Side-chain swaps in a minibinder against an Actinomycetota DNA-binding protein

The target is a DNA-binding protein from Actinomycetota, or possibly one domain of it. Its sequence is: MERKHDLDRTRSADQAQGQRERDAQDRLMELGADRLEPRPWRPGPVPPTAVDLTQYALWRSADLTRDDLLSALALLPAARAEVEGVEIGLLFAARNEGLTWTQIAEAMGFHSPQACQQYVTRLSARQDKRT

The site has a helical part and a loop part. The target's helices present hydrophobic Ile88, Phe92, Trp101 and Val120 among polar residues such as Arg95, Asn96, Glu97, Ser124 and Asp128. Its proline-rich loop spans Pro40 to Pro47.

The binder has 69 residues and two helices, and starts as: SIEEAAIEELKERLREIARMFRKAVRMIEANPGGDPDDSALDLLLGLKFYNNALAYFLKLLAYLKRKHG

Folding the sequences together gives this model.
């Protein structure tokens, strides 16, 4: 009972955040983000990413109302998650190509391979609280 | 159709993921005496990468359903 109630409450909060993200995406598309050039790795009809949308909102910030700016801010957790997804993908690819943690740490600016591995462990174990 | 294009994009992503997982498994098998912490992290990375790809696909389907039914 209590475990199911906690999961339901978490699911409701995740759904509310997801709805805010969808509303923000739709609004920015109405404001011109639908005309952003597709990227080779994101061909139409795939929609713009949260990174693209938040950068677009910043570029157009003088034209946004206060409510539109709040909506754009609601996309920042999704934009951060997208960057973290790129990190995971590149790290996985690098390890598959045989790069050592020393090489990866140097490339990413970590002071040691151990610091890099600790970061990657946290990144890989992180639970997304939104969907 | 838009749904067909999204399905083909997913198939391509899944093929890429499958190739990368097979490569990771071969790396682990080729170095069975390797550092267990490295092997565990490589598996965790692969699992996280797979979960991220699935989450992306589900978001794409939800978006397409919202926009096109």
């Amino acid at each position: 009972m209590e475990r199911k109630h906690d999961l339901d409450r978490t699911r409701s909060a995740d759904q509310a955040q997801g709805q805010r993200e969808r509303d923000a995406q739709d609004r920015l598309m109405e404001l011109g983000a639908d005309r952003l050039e597709p990227r080779p790795w994101r061909p139409g009809p795939v929609p713009p990413t949260a990174v693209d949308l938040t950068q677009y909102a910043l570029w157009r910030s003088a034209d946004l109302t206060r409510d539109d700016l709040l909506s754009a801010l609601a996309l920042l957790p999704a934009a951060r998650a997208e960057v973290e997804g790129v990190e995971i993908g590149l790290l996985f690819a690098a390890r598959n190509e045989g790069l050592t943690w020393t090489q990866i740490a140097e490339a990413m600016g970590f002071h040691s391979p151990q610091a890099c591995q600790q970061y990657v462990t946290r990144l890989s174990a992180r639970q997304d609280k939104r969907t | 159709s838009i749904e067909e294009a999204a399905i083909e994009e997913l198939k391509e992503r899944l093929r890429e993921i499958a190739r990368m997982f097979r490569k990771a498994v071969r790396m682990i098998e080729a170095n069975p005496g390797g550092d267990p912490d490295d092997s565990a992290l490589d598996l965790l990375l692969g699992l996280k990468f797979y979960n991220n790809a699935l989450a992306y696909f589900l978001k794409l389907l939800a978006y397409l359903k919202r926009k096109h039914g």

All structures and binding effects here are computed estimates, untested by experiment. Each trial makes several swaps in the parent, meaning the best design so far, so the role of any one swap is an inference.

Trial 1 makes Met27Val in helix 1 and Phe49Asn in helix 2, and the predicted effect on binding is detrimental. In the parent, Met27 rests against target Arg95 and Asn96, while Phe49 covers target Ile88, Gly89 and Phe92. The variant cannot be placed reliably, so its contacts are unknown. A small polar amide is plausibly a poor substitute for a ring on that greasy patch.

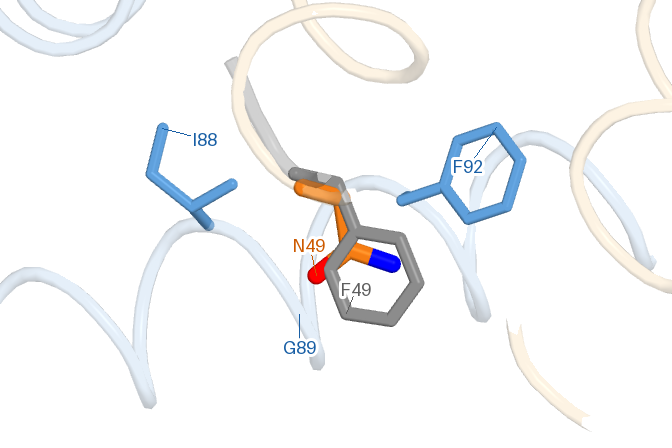
Phe49Asn, with the old side chain in gray, the new one in orange, and target Ile88, Gly89 and Phe92 in blue. Here and below, any dashes link polar atoms that lie close in one sampled model; the description keeps to bonds found in a majority of the models.

Trial 2 pairs Met20Arg in helix 1 with Lys48Ala in helix 2, which appears detrimental to modelled binding. The parent's Met20 lies on target Phe92 and Ala93, and its Lys48 reaches target Ile88, Ser124 and the Arg126 backbone. Again there is no trustworthy model of the complex. Putting a charge against a nonpolar surface could be costly, but the swaps are not separated.

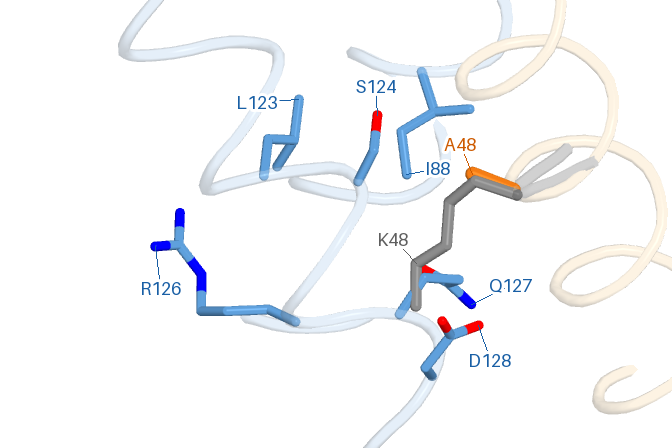
Lys48Ala near target Ile88, Ser124, Arg126 and Asp128.

Trial 3 puts Leu44Lys and Phe49Trp into helix 2, and predicted binding stays about where it is, so the parent is kept. Lys44 only grazes target Ser124, where leucine packs. Trp49 holds on to target Gly89 and Phe92 but lets go of Ile88. Read beside trial 1, this suggests that position 49 can vary so long as it offers a broad, largely nonpolar face.

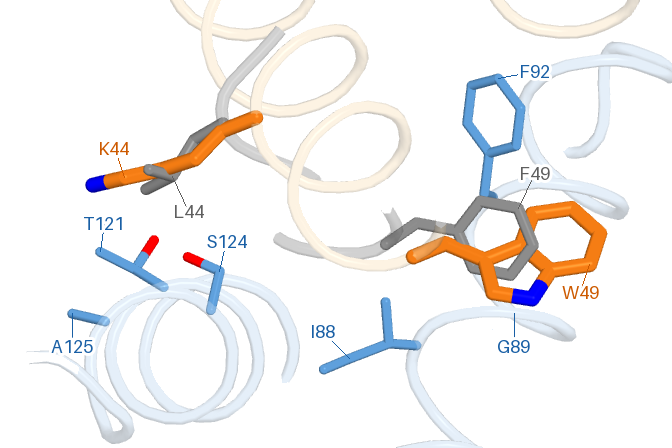
Phe49Trp and Leu44Lys with target Ile88, Gly89, Phe92 and Ser124.

Trial 4 brings Ile2Ala in helix 1 and Tyr56Glu in helix 2. With these, the parent is expected to be far outperformed as a binder. Tyr56 hardly reaches target Val46, whereas Glu56 forms a salt bridge with target Arg42. Ala2 draws back from target Pro45, and binder Glu3 settles there. Trading an underused ring for a charge pair is an appealing explanation, though the smaller residue at position 2 may also help. Both swaps carry forward.

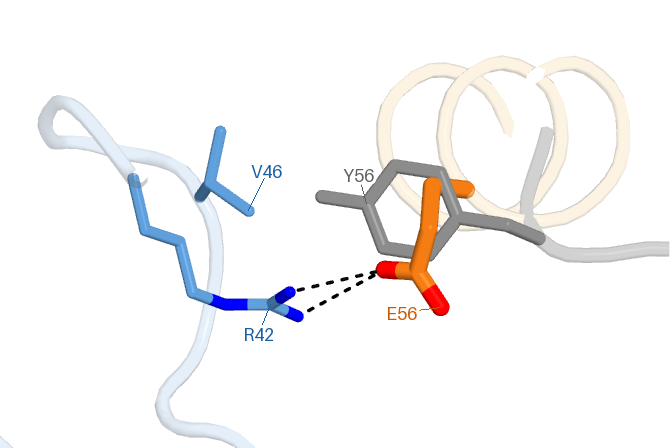
Tyr56Glu beside target Arg42 and Val46.

For the trial 5 variant, Met20Ser in helix 1 with Tyr63Gln in helix 2, binding is predicted to deteriorate. Ser20 keeps the backbone hydrogen bond to target Asn96 and still meets Phe92, but no longer reaches Ala93. Gln63 retains target Pro47 and loses the tyrosine's contact with Pro45. Both swaps remove nonpolar surface, which probably accounts for the drop.

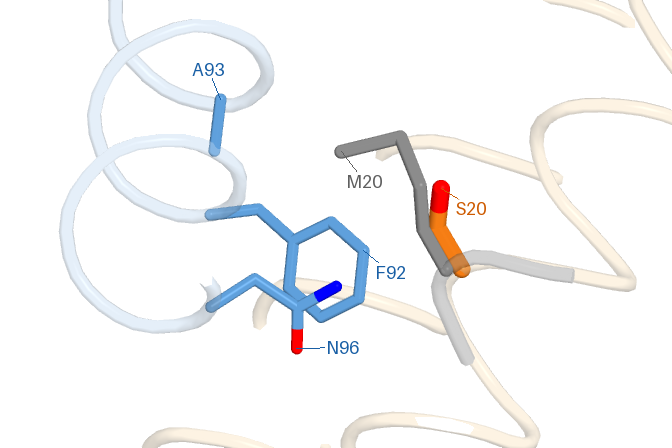
Met20Ser with target Phe92, Ala93 and Asn96.

Trial 6 combines Phe21Val in helix 1 with Lys48Ala and Leu60Val in helix 2. The computed effect on binding is roughly neutral, and the parent stays. Ala48 still touches target Ile88 but gives up the hydrogen bond to Ser124 and the salt bridge to Asp128. Val21 engages target Phe92 more fully than phenylalanine does, and Val60 keeps target Val46. Gains and losses may cancel. Since Lys48Ala is tolerated here, Met20Arg becomes the likelier problem in trial 2.

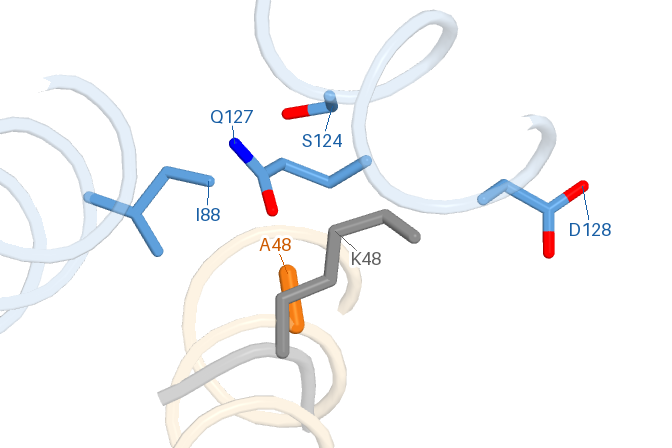
Lys48Ala with target Ile88, Ser124, Gln127 and Asp128.

Trial 7 makes Phe21Ile in helix 1, Lys48Gln in helix 2 and Gly69Gln at the C-terminus, a set that appears beneficial to predicted binding. Ile21 sits against target Phe92, which the old ring only skims. Gln48 keeps the lysine's packing and its bond to the target Ser124 backbone, and replaces the salt bridge with hydrogen bonds to Ser124 and Asp128. An amide can both donate and accept, which may suit this polar edge. Position 69 makes no lasting contact either way. All three swaps enter the parent.

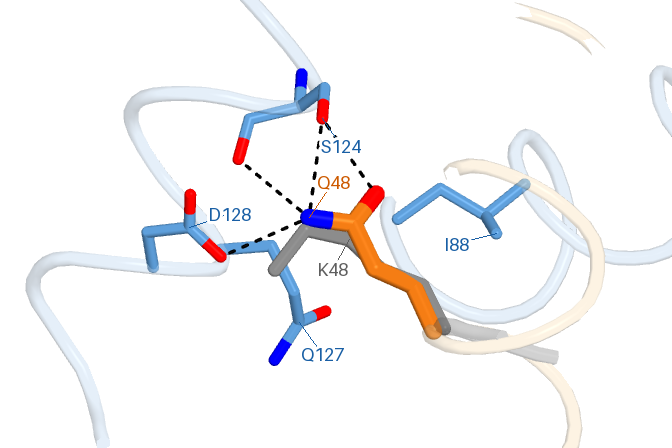
Lys48Gln among target Ile88, Ser124, Gln127 and Asp128.

Trial 8 tries Ala2Leu in helix 1 and Leu45Phe in helix 2, and the parent is expected to remain the better binder. Leu2, like alanine, merely brushes the target loop. Phe45 adds target Leu91 and Trp101 to the leucine's contacts with Ile88, Phe92 and Val120. However, binder Leu41 loses target Val120, and binder Asp38 loses its hydrogen bond to target Gln117. The ring may be wedging its neighbours away.

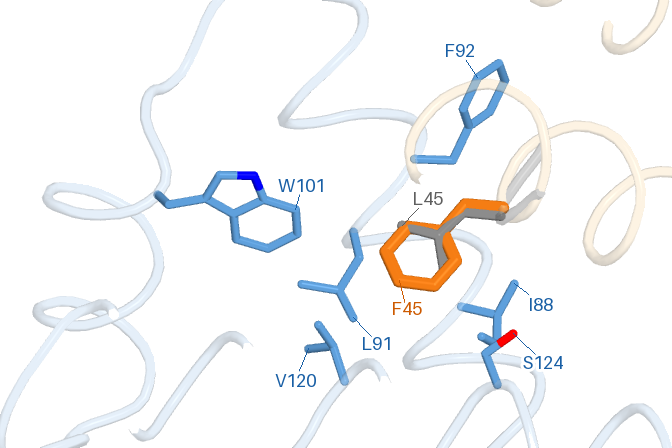
Leu45Phe with target Ile88, Leu91, Phe92, Trp101 and Val120.

With Ala6Leu in helix 1 and Leu41Ile in helix 2, in trial 9, predicted binding goes down. Leu6 keeps target Pro43 and extends to Pro45, but binder Glu3 loses that same proline. Ile41 retains target Trp101 and misses Val120. Isoleucine branches closer to the backbone than leucine, so shape may matter here as well as hydrophobicity.

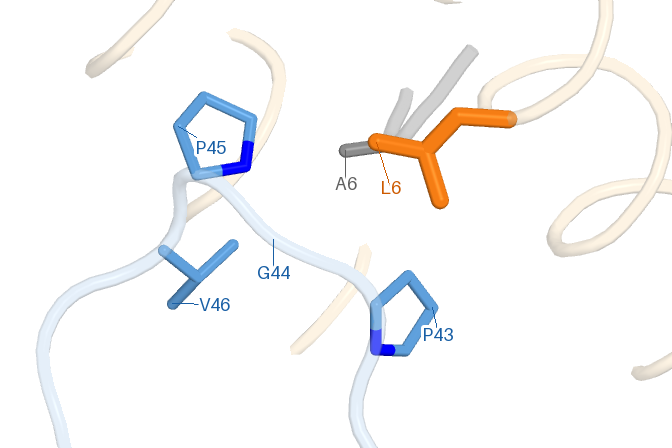
Ala6Leu alongside target Pro43, Gly44, Pro45 and Val46.

For trial 10, with Arg13Trp, Ala24Ser and Met27Lys in helix 1, the prediction is weaker binding. Trp13 forfeits the arginine's hydrogen bond to the target Trp41 backbone and finds no stable replacement. Ser24 stays on target Phe92, and both it and Lys27 gain hydrogen bonds to target Asn96, while binder Lys23 loses its own. The new polar contacts seem to displace existing ones, including the methionine's packing.

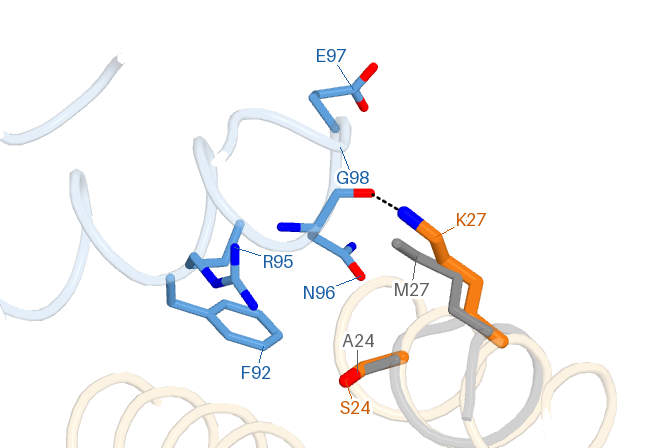
Met27Lys and Ala24Ser near target Phe92, Arg95, Asn96 and Glu97.

Trial 11 makes Lys23Arg in helix 1 and Asp42Leu in helix 2, with an unfavorable effect on computed binding. Arg23 preserves the hydrogen bond to target Asn96 and the salt bridge to Glu97, but no longer lies along Asn96. Leu42 trades a salt bridge with target Arg95 for contact with Phe92. Binder Asp38 takes over that bridge and moves its hydrogen bond from target Gln117 to Trp101. These exchanges do not clearly explain the loss.

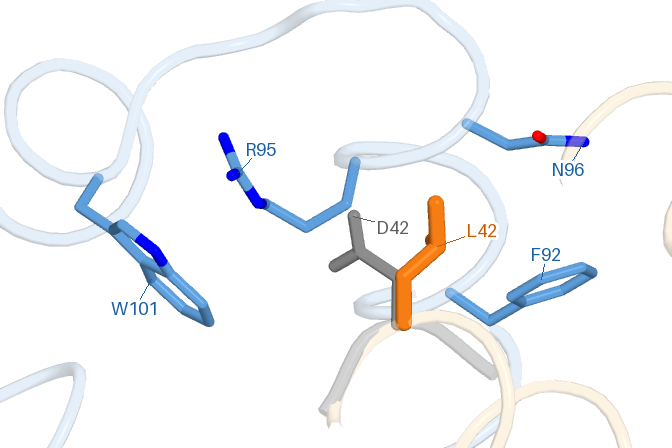
Asp42Leu with target Phe92, Arg95, Asn96 and Trp101.

Trial 12 joins Arg13Met and Ala24Leu in helix 1 to Leu41Trp in helix 2, which appears harmful to modelled binding. The binder shifts on the target. Trp41 touches target Trp101, Gln117 and Thr121 but not Val120. Met13 and Leu24 have no consistent partners, and binder Met20 comes off target Phe92. Extra bulk at 24 and 41 probably forces the move, and a new salt bridge from binder Arg22 to target Asp128 does not seem to compensate.

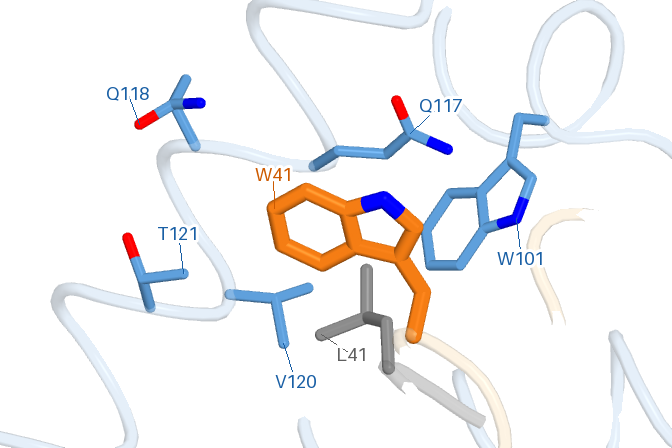
Leu41Trp near target Trp101, Gln117, Val120 and Thr121.

In trial 13, Met27Ile in helix 1 comes with Asp42Leu and Leu44Lys in helix 2. Predicted binding holds about level, and the parent is retained. Ile27 stays against target Asn96, Leu42 and Asp38 rearrange as in trial 11, and Lys44 turns a marginal position into a salt bridge with target Asp128. Either that bridge offsets a cost of Leu42, or Lys23Arg is the main liability in trial 11. Binder Arg13 also loses its hydrogen bond, so that bond may be dispensable.

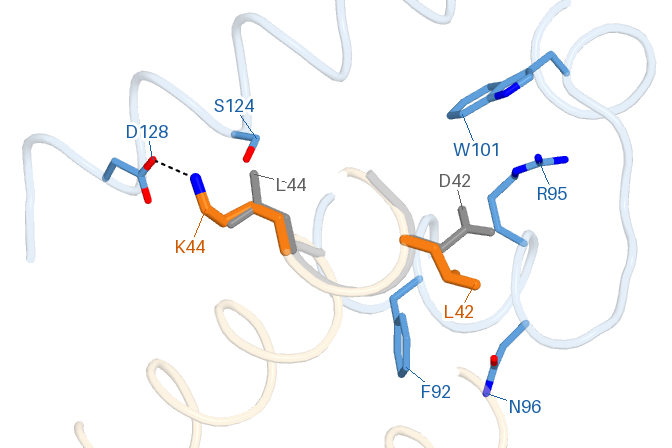
Asp42Leu and Leu44Lys with target Phe92, Arg95, Ser124 and Asp128.

Trial 14 introduces Glu3Arg in helix 1 and Leu41Glu in helix 2. If these go in, the parent is predicted to be by far the better binder. Arg3 retains only a glancing contact with target Pro45, and Glu41 scarcely meets target Trp101 and Val120, where leucine nestles. Stripping water from a carboxylate is expensive, and those hydrophobic neighbours likely offer little in return.

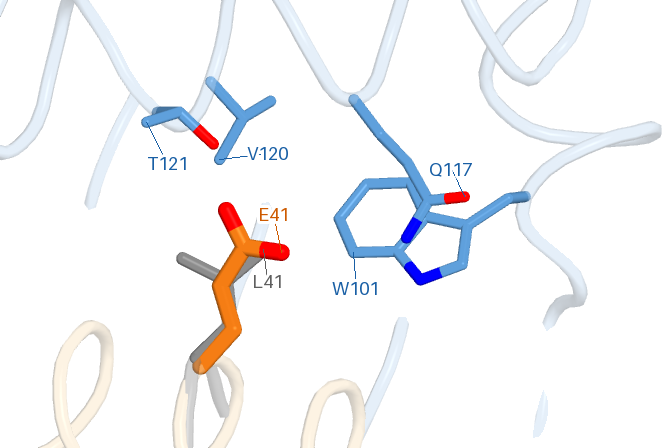
Leu41Glu with target Trp101, Gln117, Val120 and Thr121.

For the trial 15 variant, Lys23Ile and Ala24Tyr in helix 1, binding is expected to deteriorate sharply. Ile23 loses all the lysine's interactions with target Asn96 and Glu97. Tyr24 still meets target Phe92, but binder Glu3, Glu9 and Arg13 lose their hold on the target loop. A large ring in an alanine's space may lever the helix away, in keeping with Leu24 in trial 12.

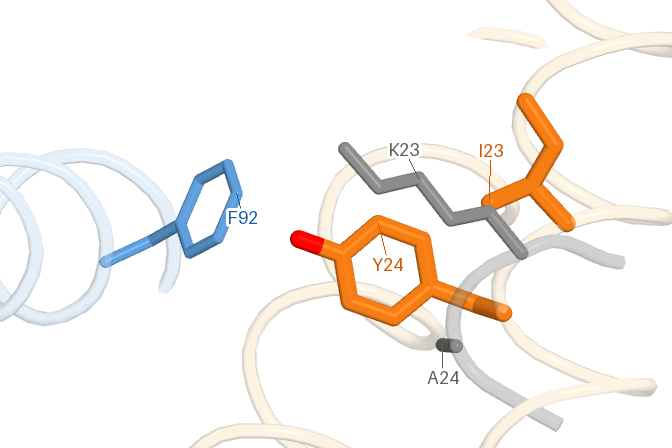
Lys23Ile and Ala24Tyr near target Phe92, with the old binder overlaid on the new pose.

Trial 16 makes Glu9Phe in helix 1 and Leu60Phe in helix 2, and the predicted effect on binding is strongly favorable. Phe9 keeps the glutamate's contact with target Pro43 and adds Trp41. Where Leu60 touches only target Val46, Phe60 spans Pro45, Val46 and Pro47. Aromatic faces stack well on proline rings, so both swaps plausibly contribute. This variant becomes the parent.

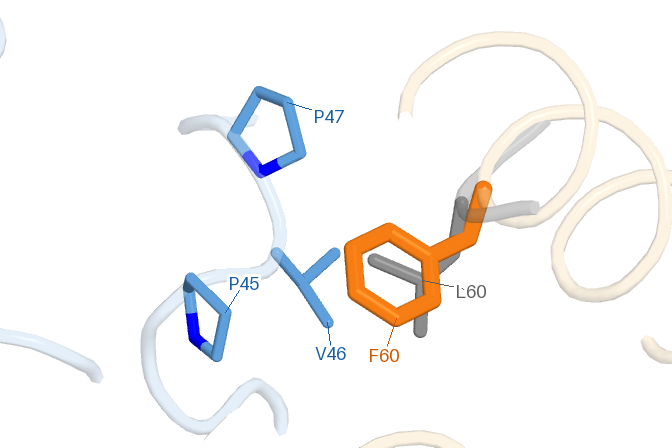
Leu60Phe beside target Pro45, Val46 and Pro47.

Trial 17 pairs Met20Ser in helix 1 with Phe60Val in helix 2, which appears detrimental to computed binding. Ser20 again falls short of target Ala93, and Val60 keeps target Val46 while releasing the flanking prolines. Binder Leu64 picks up target Pro45, apparently without making up for the lost coverage.

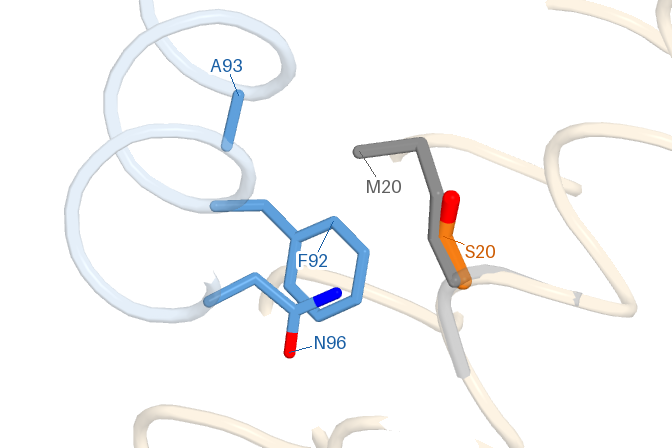
Met20Ser beside target Phe92, Ala93 and Asn96.

The best design overall is the trial 16 variant, predicted to bind far better than the start and modelled with a confident interface. It carries Ile2Ala, Glu9Phe, Phe21Ile, Lys48Gln, Tyr56Glu, Leu60Phe and Gly69Gln: SAEEAAIEFLKERLREIARMIRKAVRMIEANPGGDPDDSALDLLLGLQFYNNALAEFLKFLAYLKRKHQ

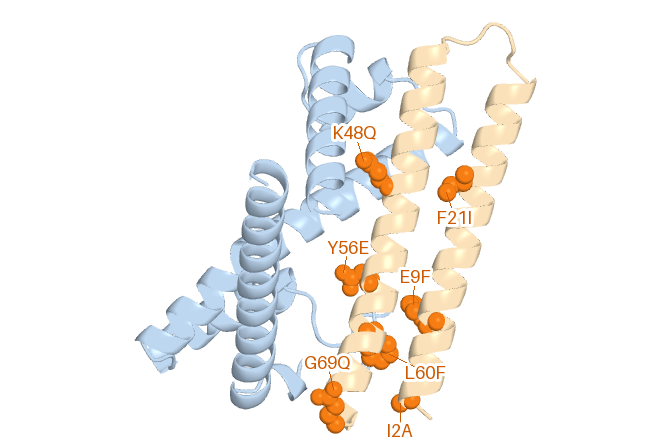
The whole final complex, with the target in pale blue, the binder in pale orange and side chains that differ from the start as orange spheres.

On the target's helices, the predictions favor closely fitted hydrophobic side chains. Binder Met20, Ile21, Leu45 and an aromatic at 49 surround target Phe92, with a small Ala24 leaving room, while binder Leu41 spans target Trp101 and Val120. Around that core they favor polar partners: binder Lys23 for target Asn96 and Glu97, and binder Gln48 for target Ser124 and Asp128. On the target's proline-rich loop, they favor aromatic rings at binder positions 9 and 60, plus an acid at 56 facing target Arg42.

Binder position 44 looks tolerant of lysine. Bearing in mind that every swap comes in a group, the predictions argue against serine or arginine at 20, a small polar residue at 49, extra bulk at 24 or 45, and a change of charge, size or branching at 41.